Antibody variants against a SAUR family protein

How does an antibody hold a surface where acidic and basic side chains lie close together, among exposed backbone groups and a few nonpolar residues? This site on a SAUR family protein from Pentapetalae poses that problem across loops, strands and helices. All structures and binding outcomes here are computational estimates, and none has been tested by experiment.

Target sequence: MAKKEEAAGGRRRAPKGHFVVYVGNEMKRFVVPISYLHNPMFQQLLNNAADEYGYSNQNGIVLPCDVSTFNSLISFLGNN

Starting antibody Fv: VH: QITLKESGPTLVKPTQTLTLTCTFSGFSLSDIKVRVSWIRQPPGKALEWLASIFGGTRKTYNPSLKSRLTVTKDTSKNQVVLTMTNMDPVDTATYYCARTGKPDSVYWGQGTLVTVSS VL: DIQMTQSPSSLSTSVGDRVTITCRASQDISDNLAWYQQKPGKAPKLLIYDADNLASGVASRFSGSGSGTDFTFTISSLQPEDVATYFCQQSYTDTRTFGQGTKLEIK

Predicted complex (target, then binder):
């Protein structure tokens, strides 16, 4: 299950076994389990991101969807 | 220093097309974490989001207005352009451009009042 | 679209008073809510993001709370410079929607 982290002034590091994605117009930060990389729907979202932004996105992965769409995917994958 | 400024006509007749330009400095839309958004505010009423353009190729539009809106960017001039067709007196509002992409900081232009009147 | 309903629409209080403004979303938006201050003739200024985080450079008398559909914005001790319209904005969907605003005045 993706977890939202506290924003300002806090920690920016993801726990081991997780990675960071950014979602929506305000670039909301989510910490996502690496296991989600095996899911075809999540892979499609990552492929869309690579098509849009290229492979040089080393500052975390920016996803081309809003928070609502992302939450729907994450809920489907992990039932919250 | 990040700044944004809206420019374009302040008076438009009904049915005409409005073209507004947002000229900015202190950032580039080549940064994939950056968004520029157009928002309007009719006098005395709530703000209404119109469109956003992203550092990549992605654009998003208010669904209720999508058929009337086009947003483009000119990276060589640090500009974003909004085009809104078939203007009507109800579209009278202050139009803002704003830079987002970090949750804890948002930069707005000063806004430009556009009046739609015969 | 997600509707944002603010209460009250206007409020008149004294310097030093505690001010509370509420915002309700028509559906669960988690904590994807911001609070803005807008003074006449000026662009909005971000005060609170993600429901309860103070934006950079914003005075600590401003705070926010809530999650889901019910959100609260508070000024702990009203100052003369806080006269403005305050409004919420959801960022849960690409179609960002704003509350209608609360006009705050000093008696």
């Amino acid at each position: 299950m993706a977890k939202k982290e506290e924003a300002a002034g806090g920690r920016r590091r993801a726990p081991k076994g997780h990675f960071v994605v950014y979602v929506g117009n305000e670039m909301k930060r989510f910490v996502v389990p690496i296991s989600y990389l095996h899911n075809p729907m999540f892979q499609q979202l990552l492929n869309n991101a690579a098509d849009e932004y290229g492979y040089s996105n080393q500052n975390g992965i920016v996803l081309p969807c809003d928070v609502s769409t992302f939450n729907s995917l994450i809920s489907f994958l992990g039932n919250n | 220093q990040i700044t944004l400024k809206e420019s374009g006509p302040t008076l438009v007749k009904p049915t005409q097309t409005l073209t507004l330009t947002c000229t900015f400095s202190g950032f580039s839309l080549s940064d994939i974490k950056v968004r520029v958004s157009w928002i309007r505010q009719p006098p005395g009423k709530a703000l209404e989001w119109l469109a956003s353009i992203f550092g990549g190729t992605r654009k998003t539009y208010n669904p209720s207005l999508k058929s009337r809106l086009t947003v483009t960017k000119d990276t060589s001039k640090n500009q974003v352009v909004l085009t809104m067709t078939n203007m009507d007196p109800v579209d009278t509002a202050t139009y803002y451009c704003a830079r987002t992409g970090k949750p804890d900081s948002v930069y707005w232009g000063q806004g430009t009042l556009v009046t739609v009147s015969s | 679209d997600i509707q944002m309903t603010q209460s009250p629409s206007s409020l008149s209080t004294s310097v030093g008073d505690r001010v509370t403004i509420t915002c309700r979303a028509s559906q669960d938006i988690s904590d994807n809510l911001a609070w803005y201050q807008q003074k006449p003739g000026k662009a909005p200024k971000l005060l609170i993001y993600d429901a309860d985080n103070l934006a950079s450079g914003v005075a600590s008398r401003f705070s926010g709370s809530g999650s889901g559909t019910d959100f609260t914005f508070t000024i702990s001790s009203l100052q003369p410079e806080d006269v403005a319209t305050y409004f919420c904005q959801q960022s849960y969907t690409d179609t960002r929607t704003f509350g209608q605003g609360t006009k705050l005045e000093i008696k």

HC and LC mark the antibody's heavy and light chains, and residues without a chain label belong to the target. Numbering is sequential along each chain. Each variant is made from, and compared with, the best design so far, initially the starting antibody.

What follows from changing LC asparagine 32 to glutamine and LC tyrosine 92 to leucine? The asparagine hydrogen-bonds to Lys28, while the tyrosine, in CDR-L3, rests against Val67 and Ser68 and bonds with them backbone to backbone. The predicted effect is negative. No reliable bound arrangement emerges, and either substitution could be responsible.

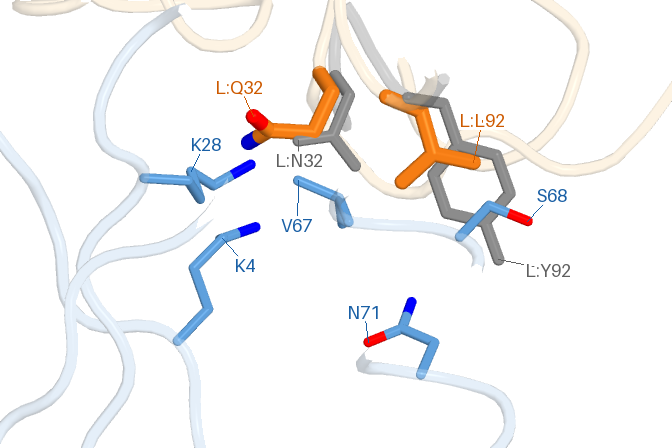
LC tyrosine 92 to leucine and asparagine 32 to glutamine are laid onto the earlier pose near Lys28, Val67 and Ser68, with old side chains gray, new ones orange and target residues blue. These views use one predicted model apiece and draw its polar contacts as dashes; the text counts only contacts that most of the models share.

How does LC threonine 93 to serine fare with HC aspartate 104 to asparagine? The threonine grazes Asp66 and Ser68, and the aspartate, in CDR-H3, has no lasting target contact. The pair has a negative predicted effect. The antibody's placement becomes uncertain, which such sparse contacts do not explain.

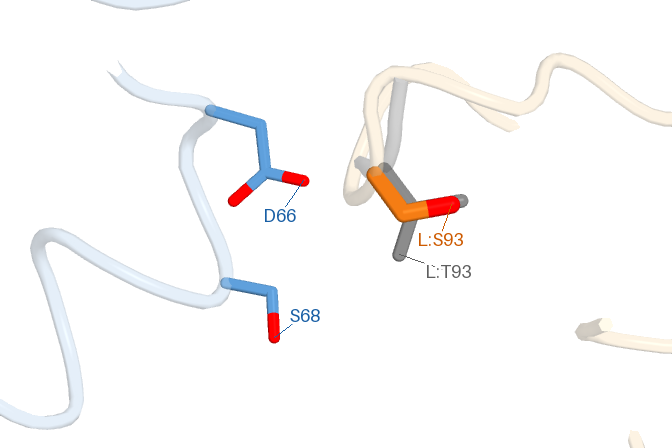
LC threonine 93 to serine is shown beside Asp66 and Ser68.

What about HC arginine 58 to methionine? This CDR-H2 arginine lies against Glu52 and Pro64, and its backbone hydrogen-bonds to Glu52. The effect is predicted to be negative, with no dependable pose. Methionine is long but neutral, so positive charge may matter on this acidic patch.

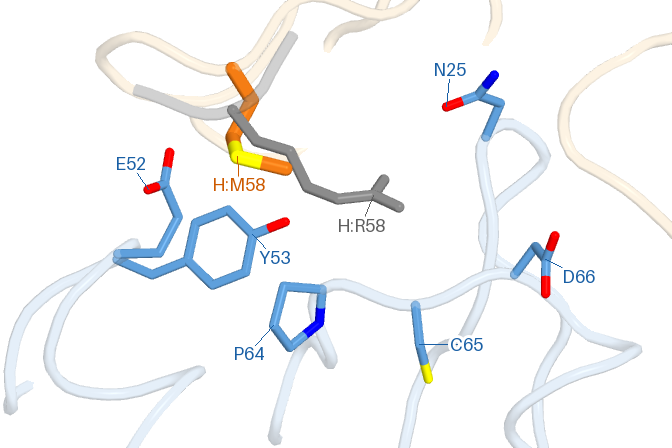
HC arginine 58 to methionine appears with Glu52, Pro64 and Asp66.

What happens with LC tyrosine 92 to asparagine plus LC threonine 93 to histidine? The tyrosine covers Val67 and Ser68, and its neighbor brushes Asp66 and Ser68. Here the predicted effect is strongly negative, and the complex cannot be modelled reliably. Losing the ring is a plausible cause, though the histidine may contribute.

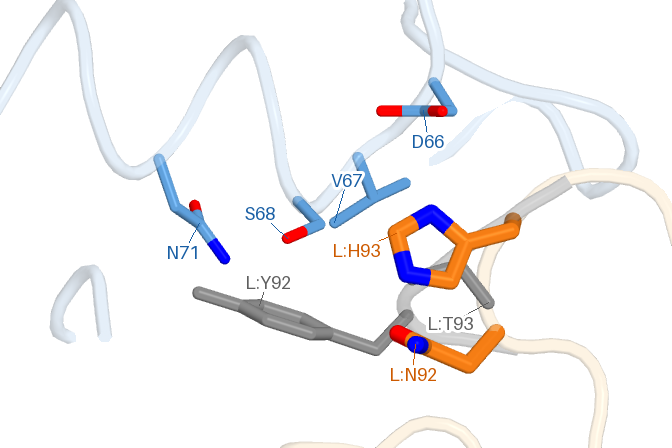
LC tyrosine 92 to asparagine and threonine 93 to histidine are drawn with Asp66, Val67 and Ser68.

How do HC lysine 33 to methionine and LC tyrosine 49 to valine act together? The CDR-H1 lysine lies along Tyr22, Met27 and Asn59 and hydrogen-bonds to the Asn59 backbone, while the framework tyrosine touches Ala7. The predicted effect is about neutral, and neither is kept. Methionine retains Tyr22 and Met27, but contacts with Asn59 and Ala7 disappear, as do those of HC Arg35 and HC Phe54 with Asn25. A long nonpolar stalk may supply much of what lysine offers.

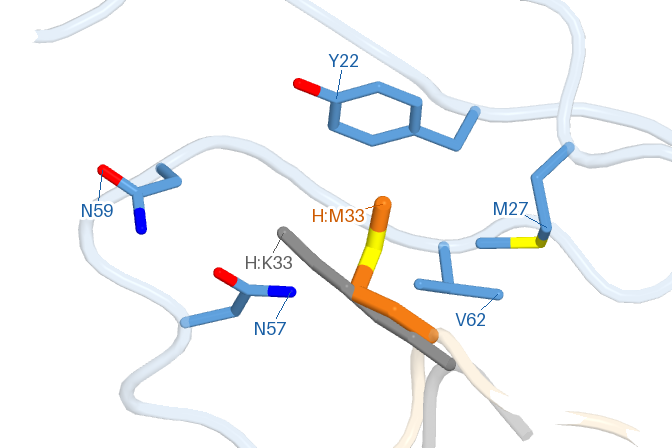
HC lysine 33 to methionine is shown among Tyr22, Met27 and Asn59.

What does LC asparagine 53 to serine do, where CDR-L2 only skims Ala7 and Ala8? The prediction is essentially unchanged, and asparagine stays. Serine makes no persistent contact, suggesting a peripheral position.

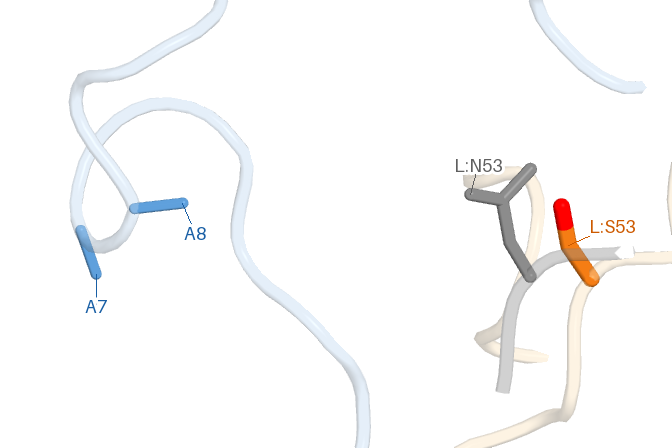
LC asparagine 53 to serine appears near Ala7 and Ala8.

What comes of LC aspartate 94 to arginine? This CDR-L3 residue touches Asp66 and hydrogen-bonds to it through its own backbone, bringing like charges close. The predicted effect is strongly negative. No trustworthy pose remains, so despite its complementary charge, arginine may be too bulky or may disturb the loop.

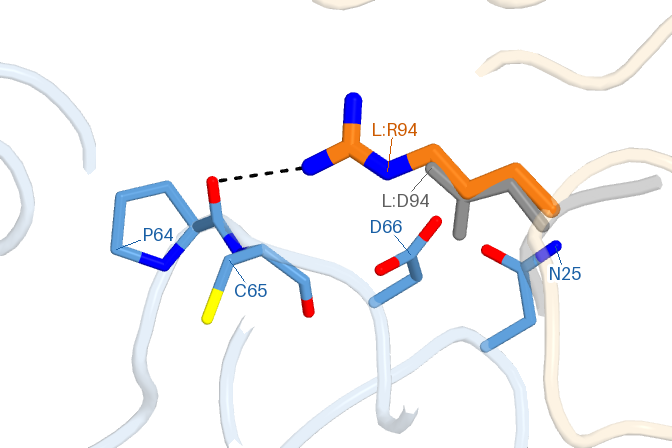
LC aspartate 94 to arginine is drawn with Asn25, Pro64, Cys65 and Asp66.

How does LC aspartate 31 to tyrosine fare alongside LC tyrosine 92 to asparagine? The CDR-L1 aspartate forms salt bridges with Lys4 and Lys28, and the original tyrosine meets Val67 and Ser68. A large negative effect is predicted, with the binding geometry unresolved. Both charge pairing and an aromatic contact are removed, and their shares cannot be separated.

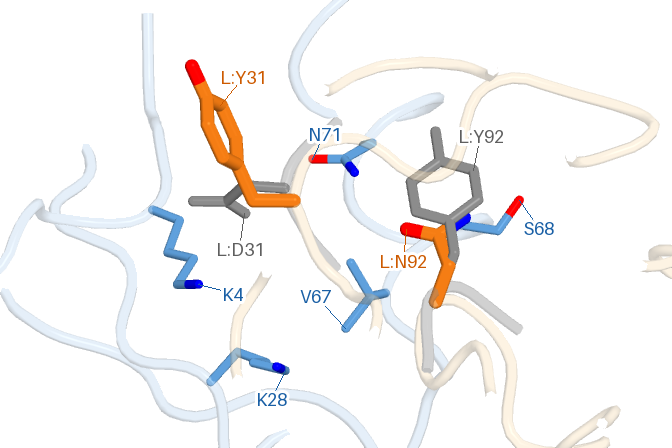
LC tyrosine 92 to asparagine and aspartate 31 to tyrosine appear with Lys4, Lys28, Val67 and Ser68.

What of LC serine 91 to alanine with LC tyrosine 92 to glycine? The serine sits against Glu26, and the tyrosine against Val67 and Ser68. The computed effect is strongly negative, and no convincing complex forms. Glycine may loosen the backbone that pairs with the target, although the alanine could also matter.

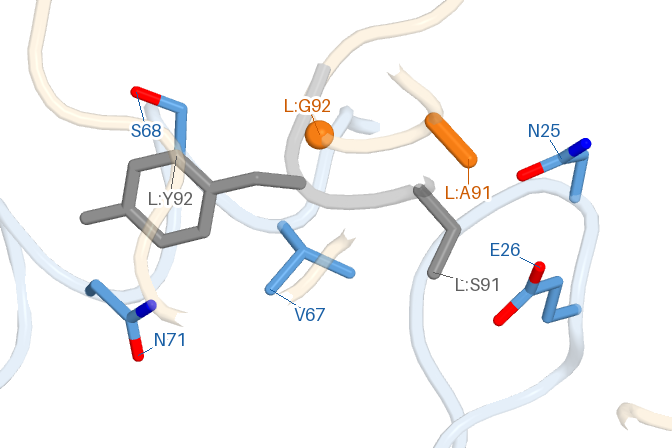
LC tyrosine 92 to glycine and serine 91 to alanine are shown near Glu26, Val67 and Ser68.

What happens with HC phenylalanine 54 to methionine, replacing a CDR-H2 ring that leans on Asn25? The predicted effect is roughly nil, so phenylalanine remains. Methionine touches Tyr53 instead, and HC Arg35 loses its bond to the Asn25 backbone, so gain and loss may cancel.

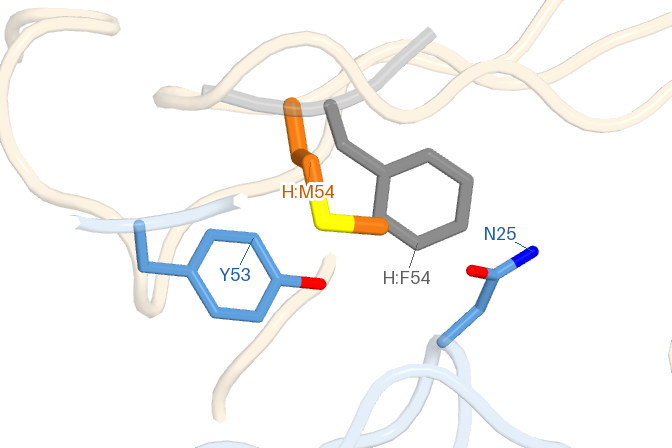
HC phenylalanine 54 to methionine is drawn with Asn25 and Tyr53.

How does LC serine 91 to arginine fare at the contact with Glu26? The predicted effect is positive, and this variant becomes the best design so far. Arginine also lies against Glu26, where its positive charge probably suits the carboxylate better than a small hydroxyl does.

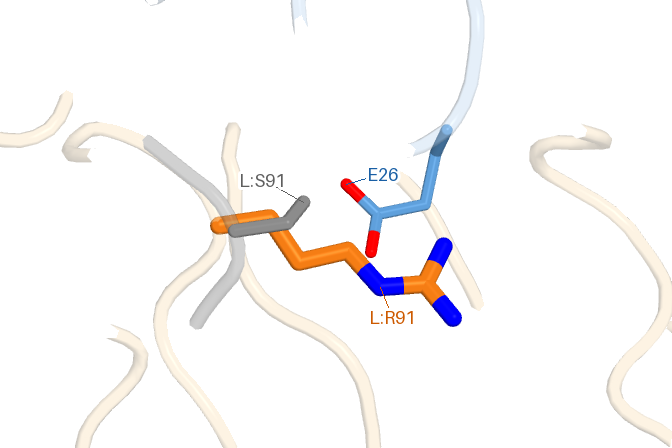
LC serine 91 to arginine is shown beside Glu26.

What does HC glycine 55 to alanine do, at a CDR-H2 position with no stable target contact? A positive effect is predicted, and alanine is carried forward with LC Arg91. It has no stable contact in this variant either, so contacts do not explain the gain. Its methyl group may restrict the loop to a useful shape.

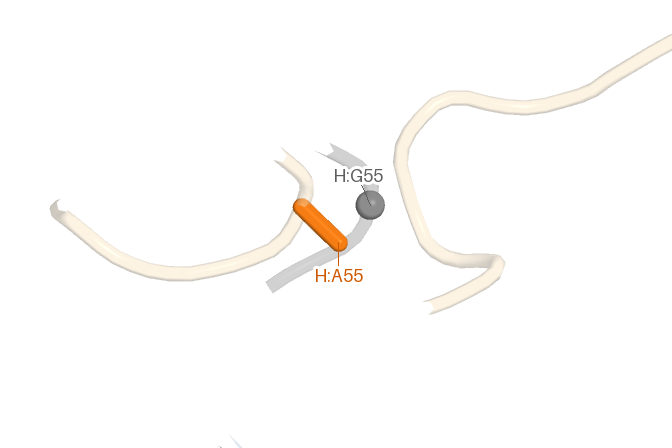
HC glycine 55 to alanine is shown with no target residue near enough to draw.

What about LC aspartate 94 to asparagine, which removes the like charge next to Asp66? The predicted effect is negative. Asparagine keeps the backbone hydrogen bond and the contact with Asp66, and HC Thr100 gains a bond to the Asn25 backbone, so the contacts leave the decline unexplained. Since arginine also fares poorly, aspartate may support the antibody's own loop.

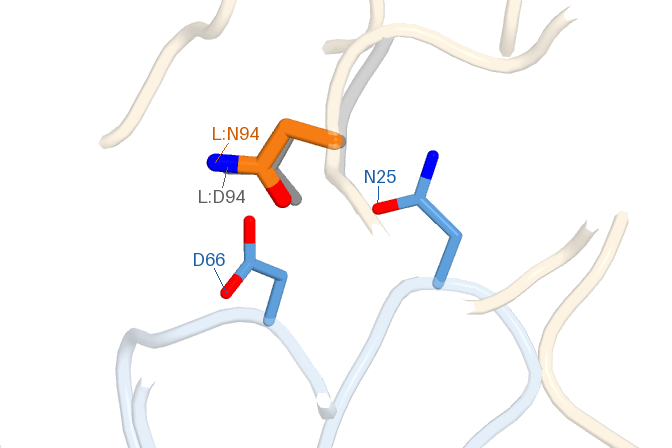
LC aspartate 94 to asparagine appears with Asn25 and Asp66.

What follows from LC tyrosine 49 to phenylalanine, taking the hydroxyl off the ring that touches Ala7? No appreciable effect is predicted, and tyrosine stays. The Ala7 contact fades, as does the packing of LC Asp31 against Lys4, suggesting that neither contributes much.

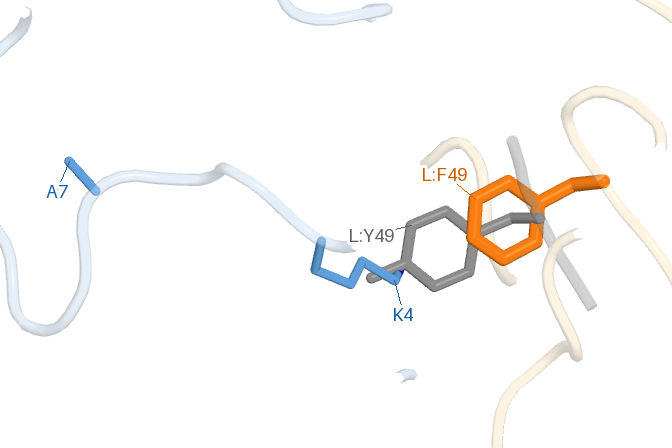
LC tyrosine 49 to phenylalanine is drawn near Lys4 and Ala7.

How does HC phenylalanine 54 to leucine combine with LC tyrosine 92 to phenylalanine? The HC ring now only grazes Asn25 and Tyr53, while the LC tyrosine holds Val67 and Ser68. Together they have a negative predicted effect. LC Phe92 preserves those contacts, and HC Leu54 just brushes Tyr53. HC Arg35 loses its bonds to the Gly24 and Asn25 backbones, although HC Arg58 and HC Thr100 gain bonds to the backbones of Pro64 and Asn25, respectively. The cost could lie in this rearrangement or in the missing hydroxyl.

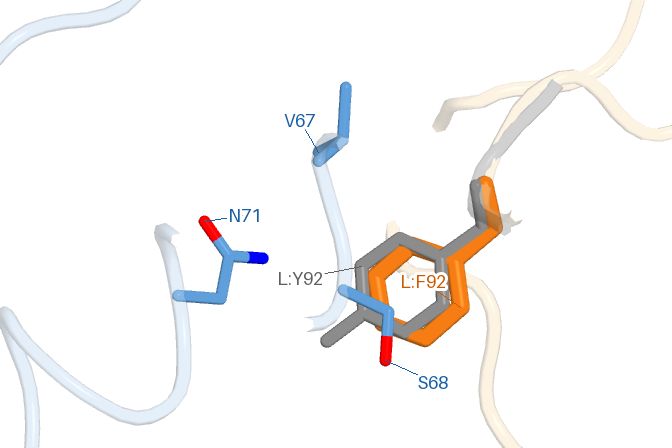
LC tyrosine 92 to phenylalanine is shown with Val67, Ser68 and Asn71.

What comes of HC lysine 102 to proline, where CDR-H3 lightly meets Glu26? The effect is computed to be negative. Proline skims Glu26 and Met27, HC Pro103 gains contact with both, and HC Gly101 pairs with the Met27 backbone. However, LC Asp31 no longer rests on Lys4, and LC Arg91 loses a salt bridge that it makes with Glu26 in the best design so far. That bridge may outweigh the added contacts.

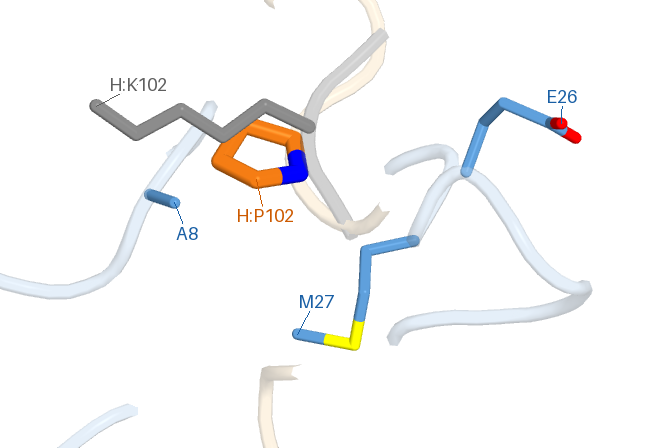
HC lysine 102 to proline appears with Ala8, Glu26 and Met27.

What happens when HC arginine 35 to serine accompanies HC threonine 57 to arginine? The CDR-H1 arginine bonds to the Gly24 and Asn25 backbones and touches Asn25 and Met27, while the CDR-H2 threonine hydrogen-bonds to Glu52 through both backbone and side chain. The predicted effect is positive, and both substitutions join the best design so far. HC Arg57 keeps the backbone bond and forms a salt bridge with Glu52. HC Ser35 still bonds to the Asn25 backbone, HC Ser37 gains a bond to Asn25, and HC Lys33 regains contacts with Tyr22 and Asn59. The backbone bond from HC Gly101 to Asn25 is lost, along with the packing of LC Asp31 against Lys4. Charge pairing and extra room around Asn25 may both help, but neither substitution is tested alone.

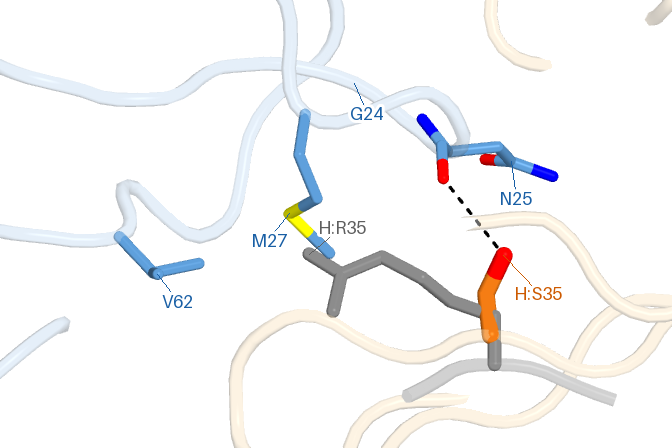
HC arginine 35 to serine is drawn with Gly24, Asn25, Met27 and Val62.

How does HC arginine 58 to histidine fare? The arginine now lies against Pro64 and Cys65, with its backbone bonded to Glu52. The predicted effect is negative. Histidine keeps that bond and touches Glu52 and Pro64, but the salt bridges from HC Arg57 to Glu52 and LC Asp50 to Lys4 vanish, as does the bond from HC Ser37 to Asn25. As with methionine, the likely lesson is that this position favors a long, positively charged side chain.

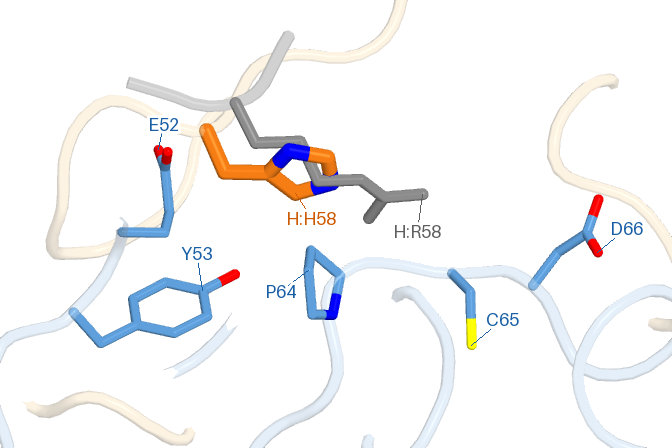
HC arginine 58 to histidine is shown near Glu52, Pro64 and Cys65.

The best design overall combines LC serine 91 to arginine with HC glycine 55 to alanine, HC arginine 35 to serine and HC threonine 57 to arginine. Relative to the start, the predicted effect is strongly positive, and the interface is modelled with confidence.

Final antibody Fv: VH: QITLKESGPTLVKPTQTLTLTCTFSGFSLSDIKVSVSWIRQPPGKALEWLASIFAGRRKTYNPSLKSRLTVTKDTSKNQVVLTMTNMDPVDTATYYCARTGKPDSVYWGQGTLVTVSS VL: DIQMTQSPSSLSTSVGDRVTITCRASQDISDNLAWYQQKPGKAPKLLIYDADNLASGVASRFSGSGSGTDFTFTISSLQPEDVATYFCQQRYTDTRTFGQGTKLEIK

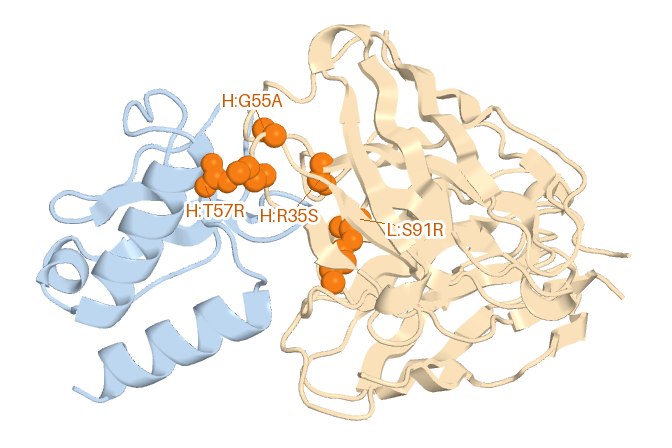
The whole final complex shows the target in pale blue and the antibody in pale orange, with side chains that differ from the start as orange spheres.

The predictions favor a binder that matches this target's charges patch by patch. LC Arg91 and LC Arg96 pair with Glu26, HC Arg57 pairs with Glu52, and LC Asp31 and LC Asp50 meet Lys4 and Lys28. Around the loop residue Asn25, the favored design places small hydrogen-bonding side chains: HC Ser35, HC Ser37, HC Ser52 and HC Thr100. Nonpolar contact comes from HC Ile32 on Tyr53 and Val62, the long side chain of HC Lys33 on Tyr22 and Met27, and HC Ala55, which reaches Tyr53 in the final model. LC Tyr92 covers Val67, Ser68 and Asn71 on a helix, and every variant replacing it fares worse, though always with a second substitution.

The predictions disfavor methionine or histidine in place of HC Arg58, proline in place of HC Lys102, and arginine or asparagine in place of LC Asp94, even though that aspartate sits beside a like charge. The edge near Ala7 appears tolerant, while the favored core keeps its salt bridges, its hydrogen bonds to Asn25 and its backbone pairing with Val67 and Ser68.